# Worked Problems in Antibody Design Against a DUF4174 Domain-Containing Protein

The target is a DUF4174 domain-containing protein from an unclassified Paraglaciecola.

Target sequence: MNKRGYVSWLMFLTGALSIGNTSAEDKLADFQWQHRVLITQLPSKDALAKWRAYFTYQQPDLAARKLVAFVQIDKTVYRLTPEQAQFTSVHLRQDILALLDRHPDTVLLIGLDGGIKEVYPLRDFSLEQVFADVDLMPMRKAEIGR

Starting antibody, VH (H:) and VL (L:), each chain numbered sequentially: VH: EVQLQQSGPELVKPGASVKMSCKASGYDLLFYTMHWVKQKPGQGLEWIGYIFPFFEYIKYNEKFKGKATLTSDKSSSTAYMELSSLTSEDSAVYYCARTFDLDYWGQGTLVTVSA VL: DIVMTQSPATLSVTPGDRVSLSCRASQSVGERLHWYRQKSHESPRLLIKYASKLHSGIPSRFSGSGSGSDFTLSINSVEPEDVGVYYCQNSYSGSLTFGSGTKLEIK

Predicted complex (target, then binder):
Amino acid sequence: MNKRGYVSWLMFLTGALSIGNTSAEDKLADFQWQHRVLITQLPSKDALAKWRAYFTYQQPDLAARKLVAFVQIDKTVYRLTPEQAQFTSVHLRQDILALLDRHPDTVLLIGLDGGIKEVYPLRDFSLEQVFADVDLMPMRKAEIGR
Amino acid sequence: EVQLQQSGPELVKPGASVKMSCKASGYDLLFYTMHWVKQKPGQGLEWIGYIFPFFEYIKYNEKFKGKATLTSDKSSSTAYMELSSLTSEDSAVYYCARTFDLDYWGQGTLVTVSA
Amino acid sequence: DIVMTQSPATLSVTPGDRVSLSCRASQSVGERLHWYRQKSHESPRLLIKYASKLHSGIPSRFSGSGSGSDFTLSINSVEPEDVGVYYCQNSYSGSLTFGSGTKLEIK
């Protein structure tokens, strides 16, 4: 009895083949309504330690705003944590990949609703400006009773 | 417990340069922007620029490009501003202040340019 | 080039008065507006950040309101120690611009 095979085969008869059947568990959408997300790409792993130190120093303020950070290096995505950057299976959306490809020296801010809220040029990037932008968002004001 | 301690007053001649300091304590200078503000006697406040030591990024008010030079030293937790080619128009109190909302200020450095 | 206009230039009040200080930006700055008080012979002190957020350690008699281009600093019961010059400042354009100040005096 092969009911799993029939469901998969039937669903892809319309041209939506099972080949692209990727689990939604590993998508950026899984962070929607749980976290705000910062995303950037770096040219090599040599910069990870510096970026981790910055985000570690600011971790209480990041946590208060439900902010998580991802860094892409050579198509591999890492989640920045206080101790070290950790490999993650999170797949970035195509609009995010396209933005990073066109504008490699940027940091993207993704709101709770999954929308791109800000694009920071790296030269102008600071977490103090991210915190200001988040604190002005309607959902953030509701979180802190404003 | 955040404190910004500035260097003492300077009496200087026209055409000279002066370099003042702003020592930060209670936080890591590396991870916050440091701004500089001018106030002529009896007048309002004028933003000069900022330095962000982490990215080594510096932004100047266009009016002060070529007049002011901003630097920092993480090992001593000190930010610096140098003013060049001094004239009587440069006689003022100069403040350092932290972050874009200027949440902490130094006590100010008085610069007097006198022939 | 965002111009910040403060009014009135001078405000003379009696202790206990409720007062309002006005700040107008030449273009919208959203909520990226901050208020400072400078007492005689002192550095400025942050009172209100981002239009309405009271800075840590500032008495609750101070409040801020507004967004876009029109902003107000309110003191609900003026005290003698509130004498000084009040400045607004925007941080919208990545360049900081101050208003000309409102001098608060006690009669």

Every structure and every verdict below is computed, and no measured affinity stands behind any of them.

## 1. H:T99S + L:S52D

Problem: When comparing with the baseline, here the starting antibody, does the H:T99S + L:S52D design have improved binding to the target?

Solution: No, predicted binding is on a par, and the baseline stays as it is. H:T99, in CDR-H3, lies against target E128; S99 hydrogen-bonds to that same residue. L:S52, in CDR-L2, only grazes target R146, and D52 finds no lasting partner. Serine keeps threonine's hydroxyl, which probably helps it stay engaged with E128. The new acid on the light chain has no visible effect in this pose.

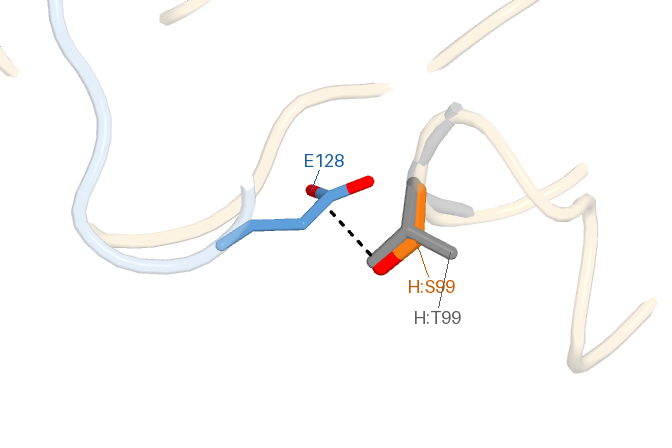
Close-up of H:T99S, with the old side chain gray, the new one orange and target E128 blue; the old binder is laid onto the new pose. Throughout, dashed lines are the polar contacts of just the one model drawn; the description keeps to bonds found in a majority of the models.

## 2. L:E31M

Problem: Is the L:E31M design worse at binding the target than the baseline?

Solution: Yes, it is predicted to be worse, and the replacement is dropped. L:E31, in CDR-L1, does two jobs: it rests against target L136 and forms a salt bridge with target K141. M31 keeps the first and loses the second. Methionine carries no charge, so the likely cost is a target lysine left without its acidic partner.

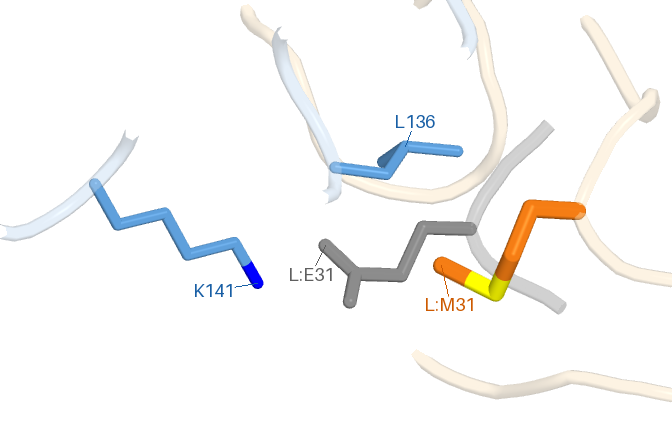
Close-up of L:E31M, with target L136 and K141.

## 3. L:E31D + L:Y50N

Problem: Gain, loss or no change from L:E31D + L:Y50N?

Solution: A large loss, by prediction, so the baseline is kept. In the baseline, L:E31 touches target L136 and pairs with target K141, while L:Y50, in CDR-L2, lies against target A132. With both replacements in place, the model settles on no trustworthy pose, so the new contacts cannot be read. Both new side chains are smaller, and aspartate keeps the negative charge but has less reach. That may weaken this edge of the interface, though the design cannot say which replacement matters more.

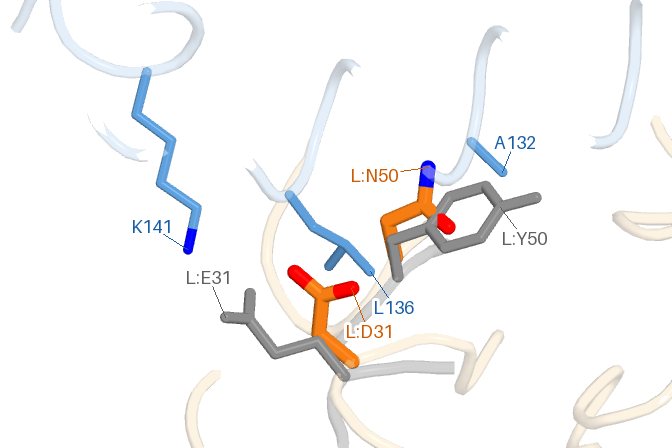
Close-up of L:E31D + L:Y50N, with target A132, L136 and K141.

## 4. H:Y57D

Problem: When comparing with the baseline, has the H:Y57D design improved binding to the target?

Solution: No, predicted binding declines, and the replacement is not carried forward. H:Y57, in CDR-H2, lies against target R123. D57 gives up that contact and sits close to target D124, another acid. Two negative charges near each other tend to repel, which is a plausible reason for the loss. An arginine nearby does not rescue the aspartate here, since no salt bridge to R123 appears.

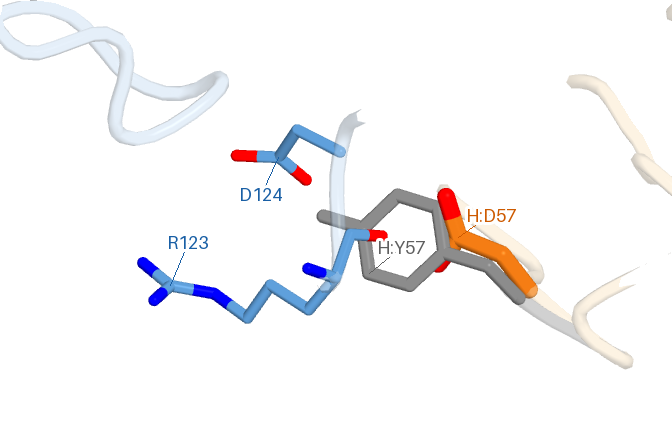
Close-up of H:Y57D, with target R123 and D124.

## 5. H:F100D

Problem: Is the H:F100D design worse at binding the target than the baseline?

Solution: Yes, it is predicted to be far worse, and the baseline stands. H:F100, in CDR-H3, lies against target E128 and Q129, and its backbone hydrogen-bonds to E128. The model offers no reliable pose for D100, so what replaces those contacts is unknown. The replacement swaps a large aromatic ring for a small acid beside an acidic target residue, and both the lost bulk and the like charge probably count against it.

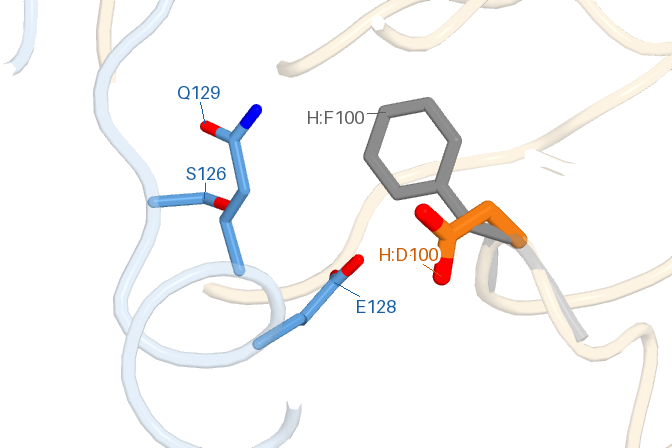
Close-up of H:F100D, with target S126, E128 and Q129.

## 6. H:D28F

Problem: Gain, loss or no change from H:D28F?

Solution: No change of note is predicted, and the baseline remains. H:D28, in CDR-H1, touches target Y57 and hydrogen-bonds to it through its backbone. F28 does both as well. A backbone bond does not depend directly on the side chain, which may be why such a drastic swap, from acid to aromatic, costs so little.

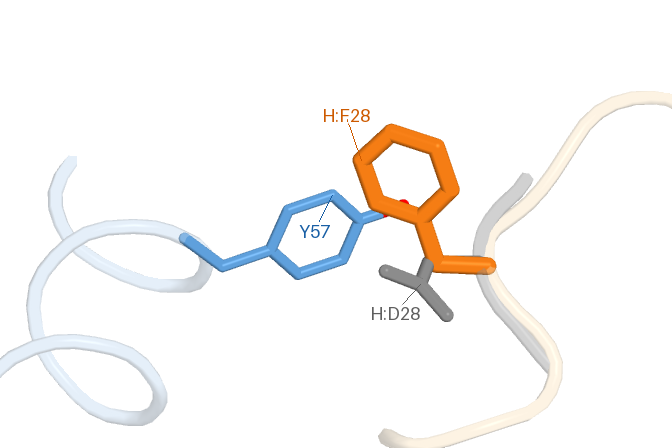
Close-up of H:D28F, with target Y57.

## 7. L:K53V

Problem: When comparing with the baseline, does the L:K53V design show improved binding to the target?

Solution: Yes, predicted binding improves, and this design becomes the new baseline. L:K53, in CDR-L2, has only a glancing contact with target D135. V53 rests against target R146 instead, and the whole pose shifts a little. Removing a positive charge from the neighborhood of a target arginine is one likely benefit, although the shift in pose makes it hard to be sure.

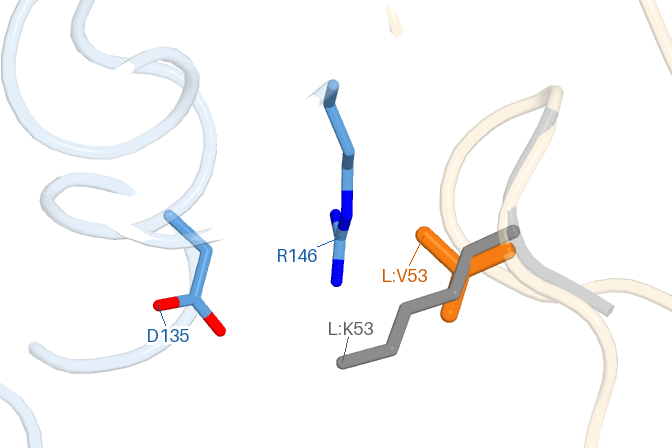
Close-up of L:K53V, with target D135 and R146.

## 8. L:V53T

Problem: Is the L:V53T design worse at binding the target than the baseline, which now carries V53?

Solution: No, it is predicted to be equivalent, and V53 stays. V53 rests against target R146, while T53 only grazes it. Thinning that contact costs nothing noticeable, so the contact itself may matter little. Threonine, like valine, is uncharged, which fits the idea that losing the lysine is what helps at this position.

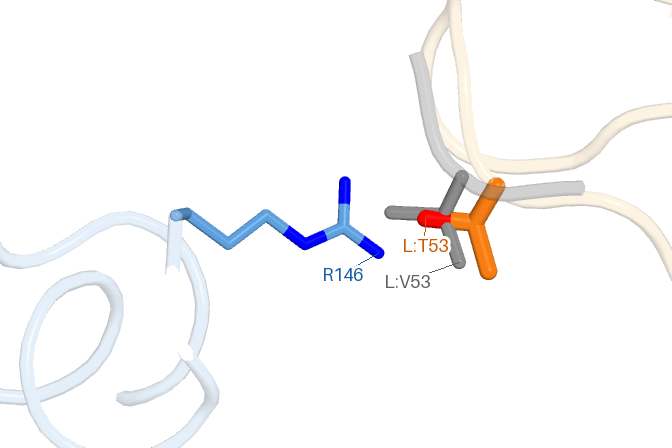
Close-up of L:V53T, with target R146.

## 9. H:Y27R + L:E31P

Problem: Gain, loss or no change from H:Y27R + L:E31P?

Solution: A large loss is predicted, and neither replacement is kept. H:Y27, in CDR-H1, has a slight contact with target Y57 that R27 does not keep. L:P31 still touches target L136 but gives up the salt bridge with target K141. The pose also shifts, and H:D28 loses both its contact and its backbone hydrogen bond with target Y57. Uncharged proline cannot pair with the lysine, which probably contributes, but the two replacements cannot be separated.

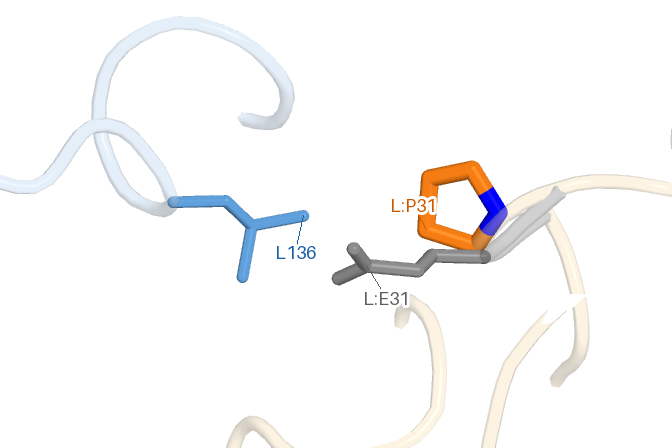
Close-up of L:E31P, with target L136; the old binder is laid onto the new pose.

## 10. H:D28F, on the newer baseline

Problem: When comparing with the baseline, now carrying L:V53, does the H:D28F design have improved binding to the target?

Solution: No, predicted binding is on a par, and D28 stays. F28 again keeps the contact with target Y57 and the backbone hydrogen bond to it. Elsewhere, L:R32 gains a contact with target L136, without a visible benefit. As both side chains leave the local contacts intact, this position appears tolerant of either one.

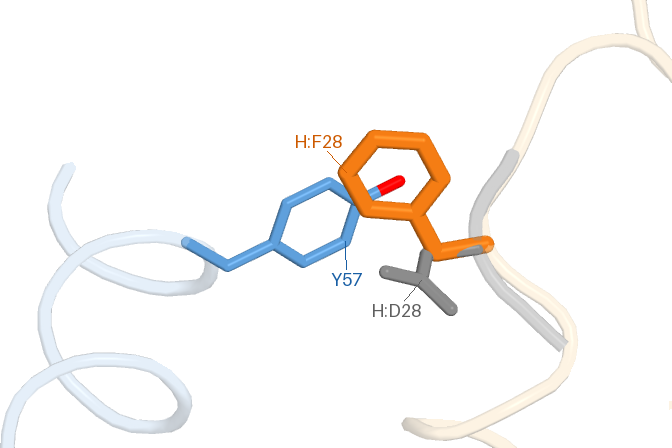
Close-up of H:D28F, with target Y57.

## 11. H:D28Y + L:Y50Q

Problem: Is the H:D28Y + L:Y50Q design worse at binding the target than the baseline?

Solution: Yes, it is predicted to be worse, so the baseline is unchanged. H:Y28 still touches target Y57 but loses the backbone hydrogen bond. L:Q50 keeps target A132, adds L136 and hydrogen-bonds to target D133. The pose shifts: L:R32 gains a salt bridge with target E118, and H:Y57 loses its contact with target D124. The contacts do not settle why the design falls behind, nor which replacement is responsible. New polar bonds, evidently, do not guarantee a better prediction.

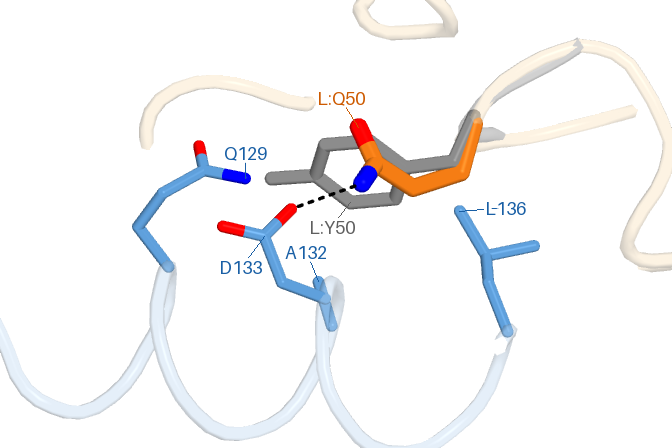
Close-up of L:Y50Q, with target Q129, A132, D133 and L136; the old binder is laid onto the new pose.

## 12. H:T33A

Problem: Gain, loss or no change from H:T33A?

Solution: A large loss, by prediction, and T33 stays. H:T33, in CDR-H1, holds target E128 through a backbone hydrogen bond, a further hydrogen bond and direct contact. A33 keeps none of these. The pose shifts, and other contacts go too: H:F52 with target Y54, H:Y57 with target D124, and the salt bridge between L:E31 and target K141. Alanine has no hydroxyl to offer the glutamate, which is probably where the trouble begins.

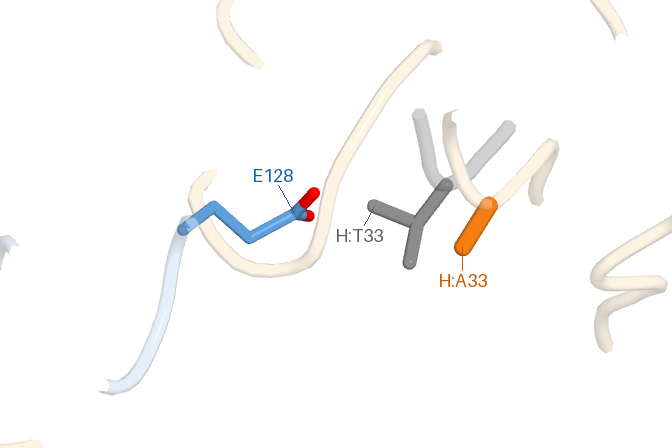
Close-up of H:T33A, with target E128.

## 13. L:R32K

Problem: When comparing with the baseline, has the L:R32K design improved binding to the target?

Solution: Yes, predicted binding improves, and K32 joins the baseline. L:R32, in CDR-L1, forms a salt bridge with target D133, and K32 forms the same one. Keeping the positive charge makes sense opposite an acid, but the contacts do not explain why lysine should outdo arginine.

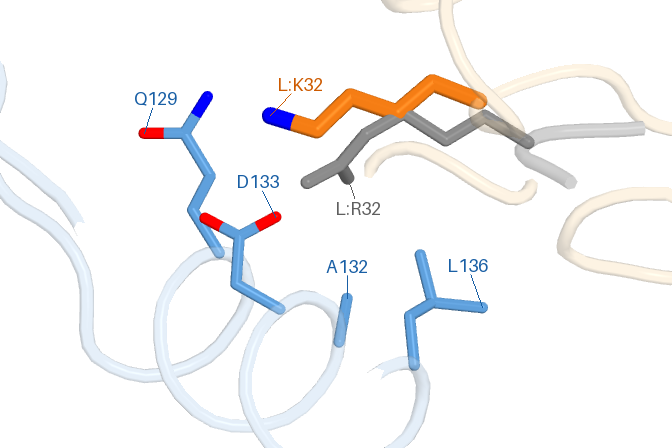
Close-up of L:R32K, with target Q129, A132, D133 and L136.

## 14. L:E31I

Problem: Is the L:E31I design worse at binding the target than the baseline?

Solution: Yes, it is predicted to be far worse, and E31 is retained. I31 still touches target L136, but the salt bridge with target K141 is gone. Farther away, H:T33 loses its backbone hydrogen bond and direct contact with target E128, and L:V53 lets go of target R146. Isoleucine suits the leucine but cannot answer the lysine's charge, the likeliest local reason for the loss.

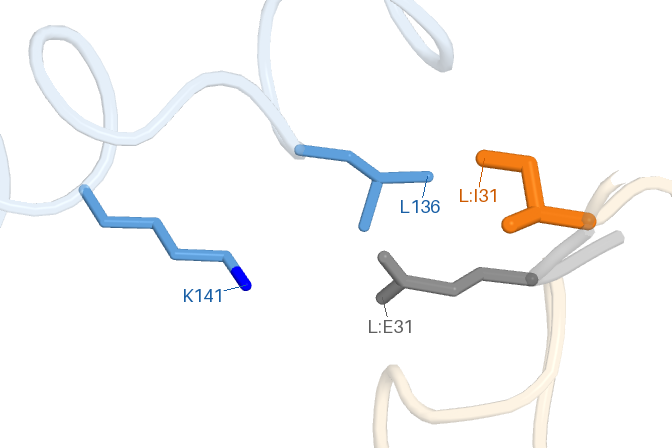
Close-up of L:E31I, with target L136 and K141.

## 15. H:F54V + L:S52D

Problem: Gain, loss or no change from H:F54V + L:S52D?

Solution: A gain is predicted, and both replacements enter the baseline. H:F54, in CDR-H2, lies against target K50 and Y54 and hydrogen-bonds to K50 through its backbone; V54 merely brushes the two residues. L:S52 has no lasting contact, whereas D52 forms a salt bridge with target R146. H:Y57 also gains a hydrogen bond to the backbone of target L122, while L:Y50 loses its contact with target L136. The new pairing of opposite charges may outweigh what F54 gives up, but the replacements arrive together and the credit stays undivided.

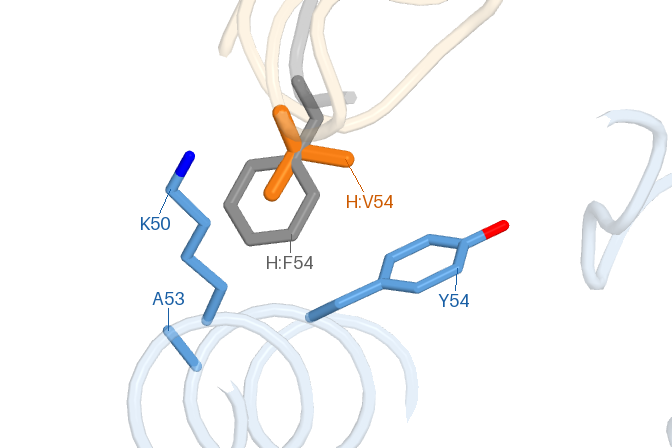
Close-up of H:F54V, with target K50, A53 and Y54.

## 16. H:L29I

Problem: When comparing with the baseline, does the H:L29I design show improved binding to the target?

Solution: No, predicted binding is on a par, and L29 stays. Neither side chain at this CDR-H1 position has a lasting contact with the target. Leucine and isoleucine are also alike in size and greasiness, so little change is unsurprising.

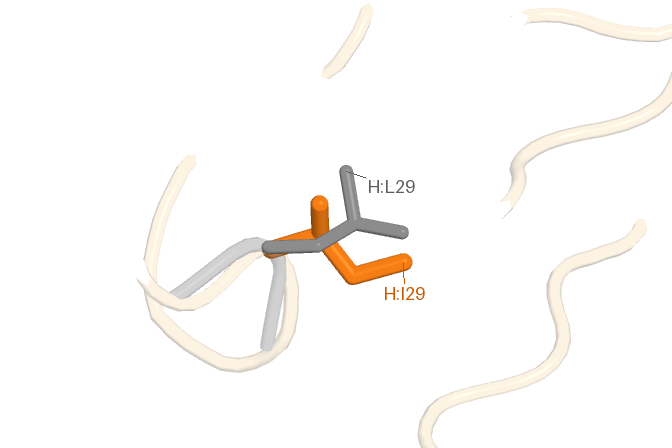
Close-up of H:L29I, with no target residue close enough to be drawn.

## 17. H:F31M + H:Y50A

Problem: Is the H:F31M + H:Y50A design worse at binding the target than the baseline?

Solution: Yes, it is predicted to be far worse, and neither replacement is kept. H:M31, in CDR-H1, still touches target A53, Y54 and Y57, just as F31 does. H:Y50, in CDR-H2, has a faint contact with target D124 that A50 lacks. H:Y32 gains target E128 and H:F100 gains target S126, but H:D28 loses its backbone hydrogen bond to target Y57, and H:T33 loses its hydrogen bonds to target E128. Both replacements remove an aromatic ring, which may loosen the heavy chain's hold, though neither can be blamed alone.

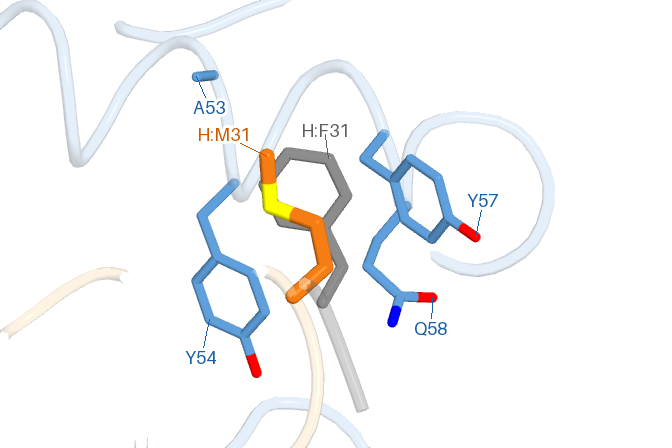
Close-up of H:F31M, with target A53, Y54, Y57 and Q58.

## The best design

The best design is the baseline reached with H:F54V + L:S52D. It differs from the starting antibody by those two replacements plus L:K53V and L:R32K, and its predicted binding is far better than the start's.

Best design sequence: VH: EVQLQQSGPELVKPGASVKMSCKASGYDLLFYTMHWVKQKPGQGLEWIGYIFPVFEYIKYNEKFKGKATLTSDKSSSTAYMELSSLTSEDSAVYYCARTFDLDYWGQGTLVTVSA VL: DIVMTQSPATLSVTPGDRVSLSCRASQSVGEKLHWYRQKSHESPRLLIKYADVLHSGIPSRFSGSGSGSDFTLSINSVEPEDVGVYYCQNSYSGSLTFGSGTKLEIK

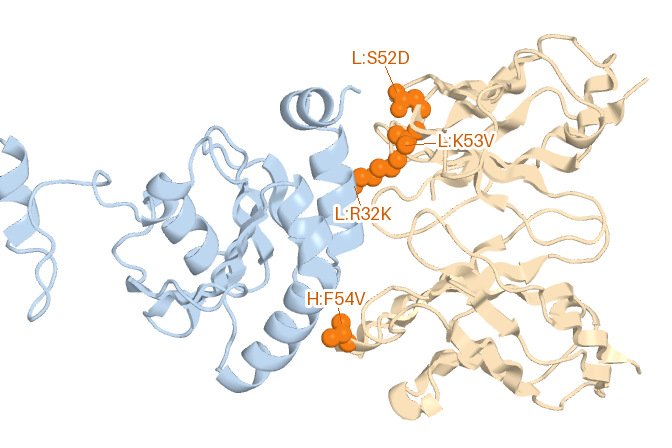
The whole complex, with the target pale blue, the binder pale orange, and the side chains that differ from the start shown as orange spheres.

## What this target wants from a binder

The predictions favor a heavy chain that grips target E128 and a light chain that matches the target's charges.

On the heavy chain, position 33 needs a small side chain with a hydroxyl: T33 holds E128, and alanine costs a great deal. Position 99 accepts threonine or serine. Position 100 favors phenylalanine over an acid, and position 57 favors tyrosine over an acid, since target E128 and D124 are already negative. Position 28 takes aspartate or phenylalanine equally well; tyrosine is tried only alongside another replacement, so its effect is open. F31 and Y50 are best left alone until tested separately. F52 and F55 offer aromatic contacts in the modelled interface but are never varied.

On the light chain, position 31 wants glutamate, which both touches L136 and pairs with K141. Every replacement tried there does worse, although aspartate and proline are tried only in company. Position 32 wants a positive charge facing D133, with lysine preferred to arginine. Position 53 favors a small uncharged side chain over lysine. Aspartate at position 52 looks useful when it reaches R146, but it shows no benefit when it does not, and its gain comes together with H:F54V. Y50 is a sensible default, as both designs that change it lose ground, each with a second replacement present.

What to avoid, then, is acid near the target's acids, uncharged side chains where K141 needs a partner, and the assumption that a longer list of contacts means a better binder.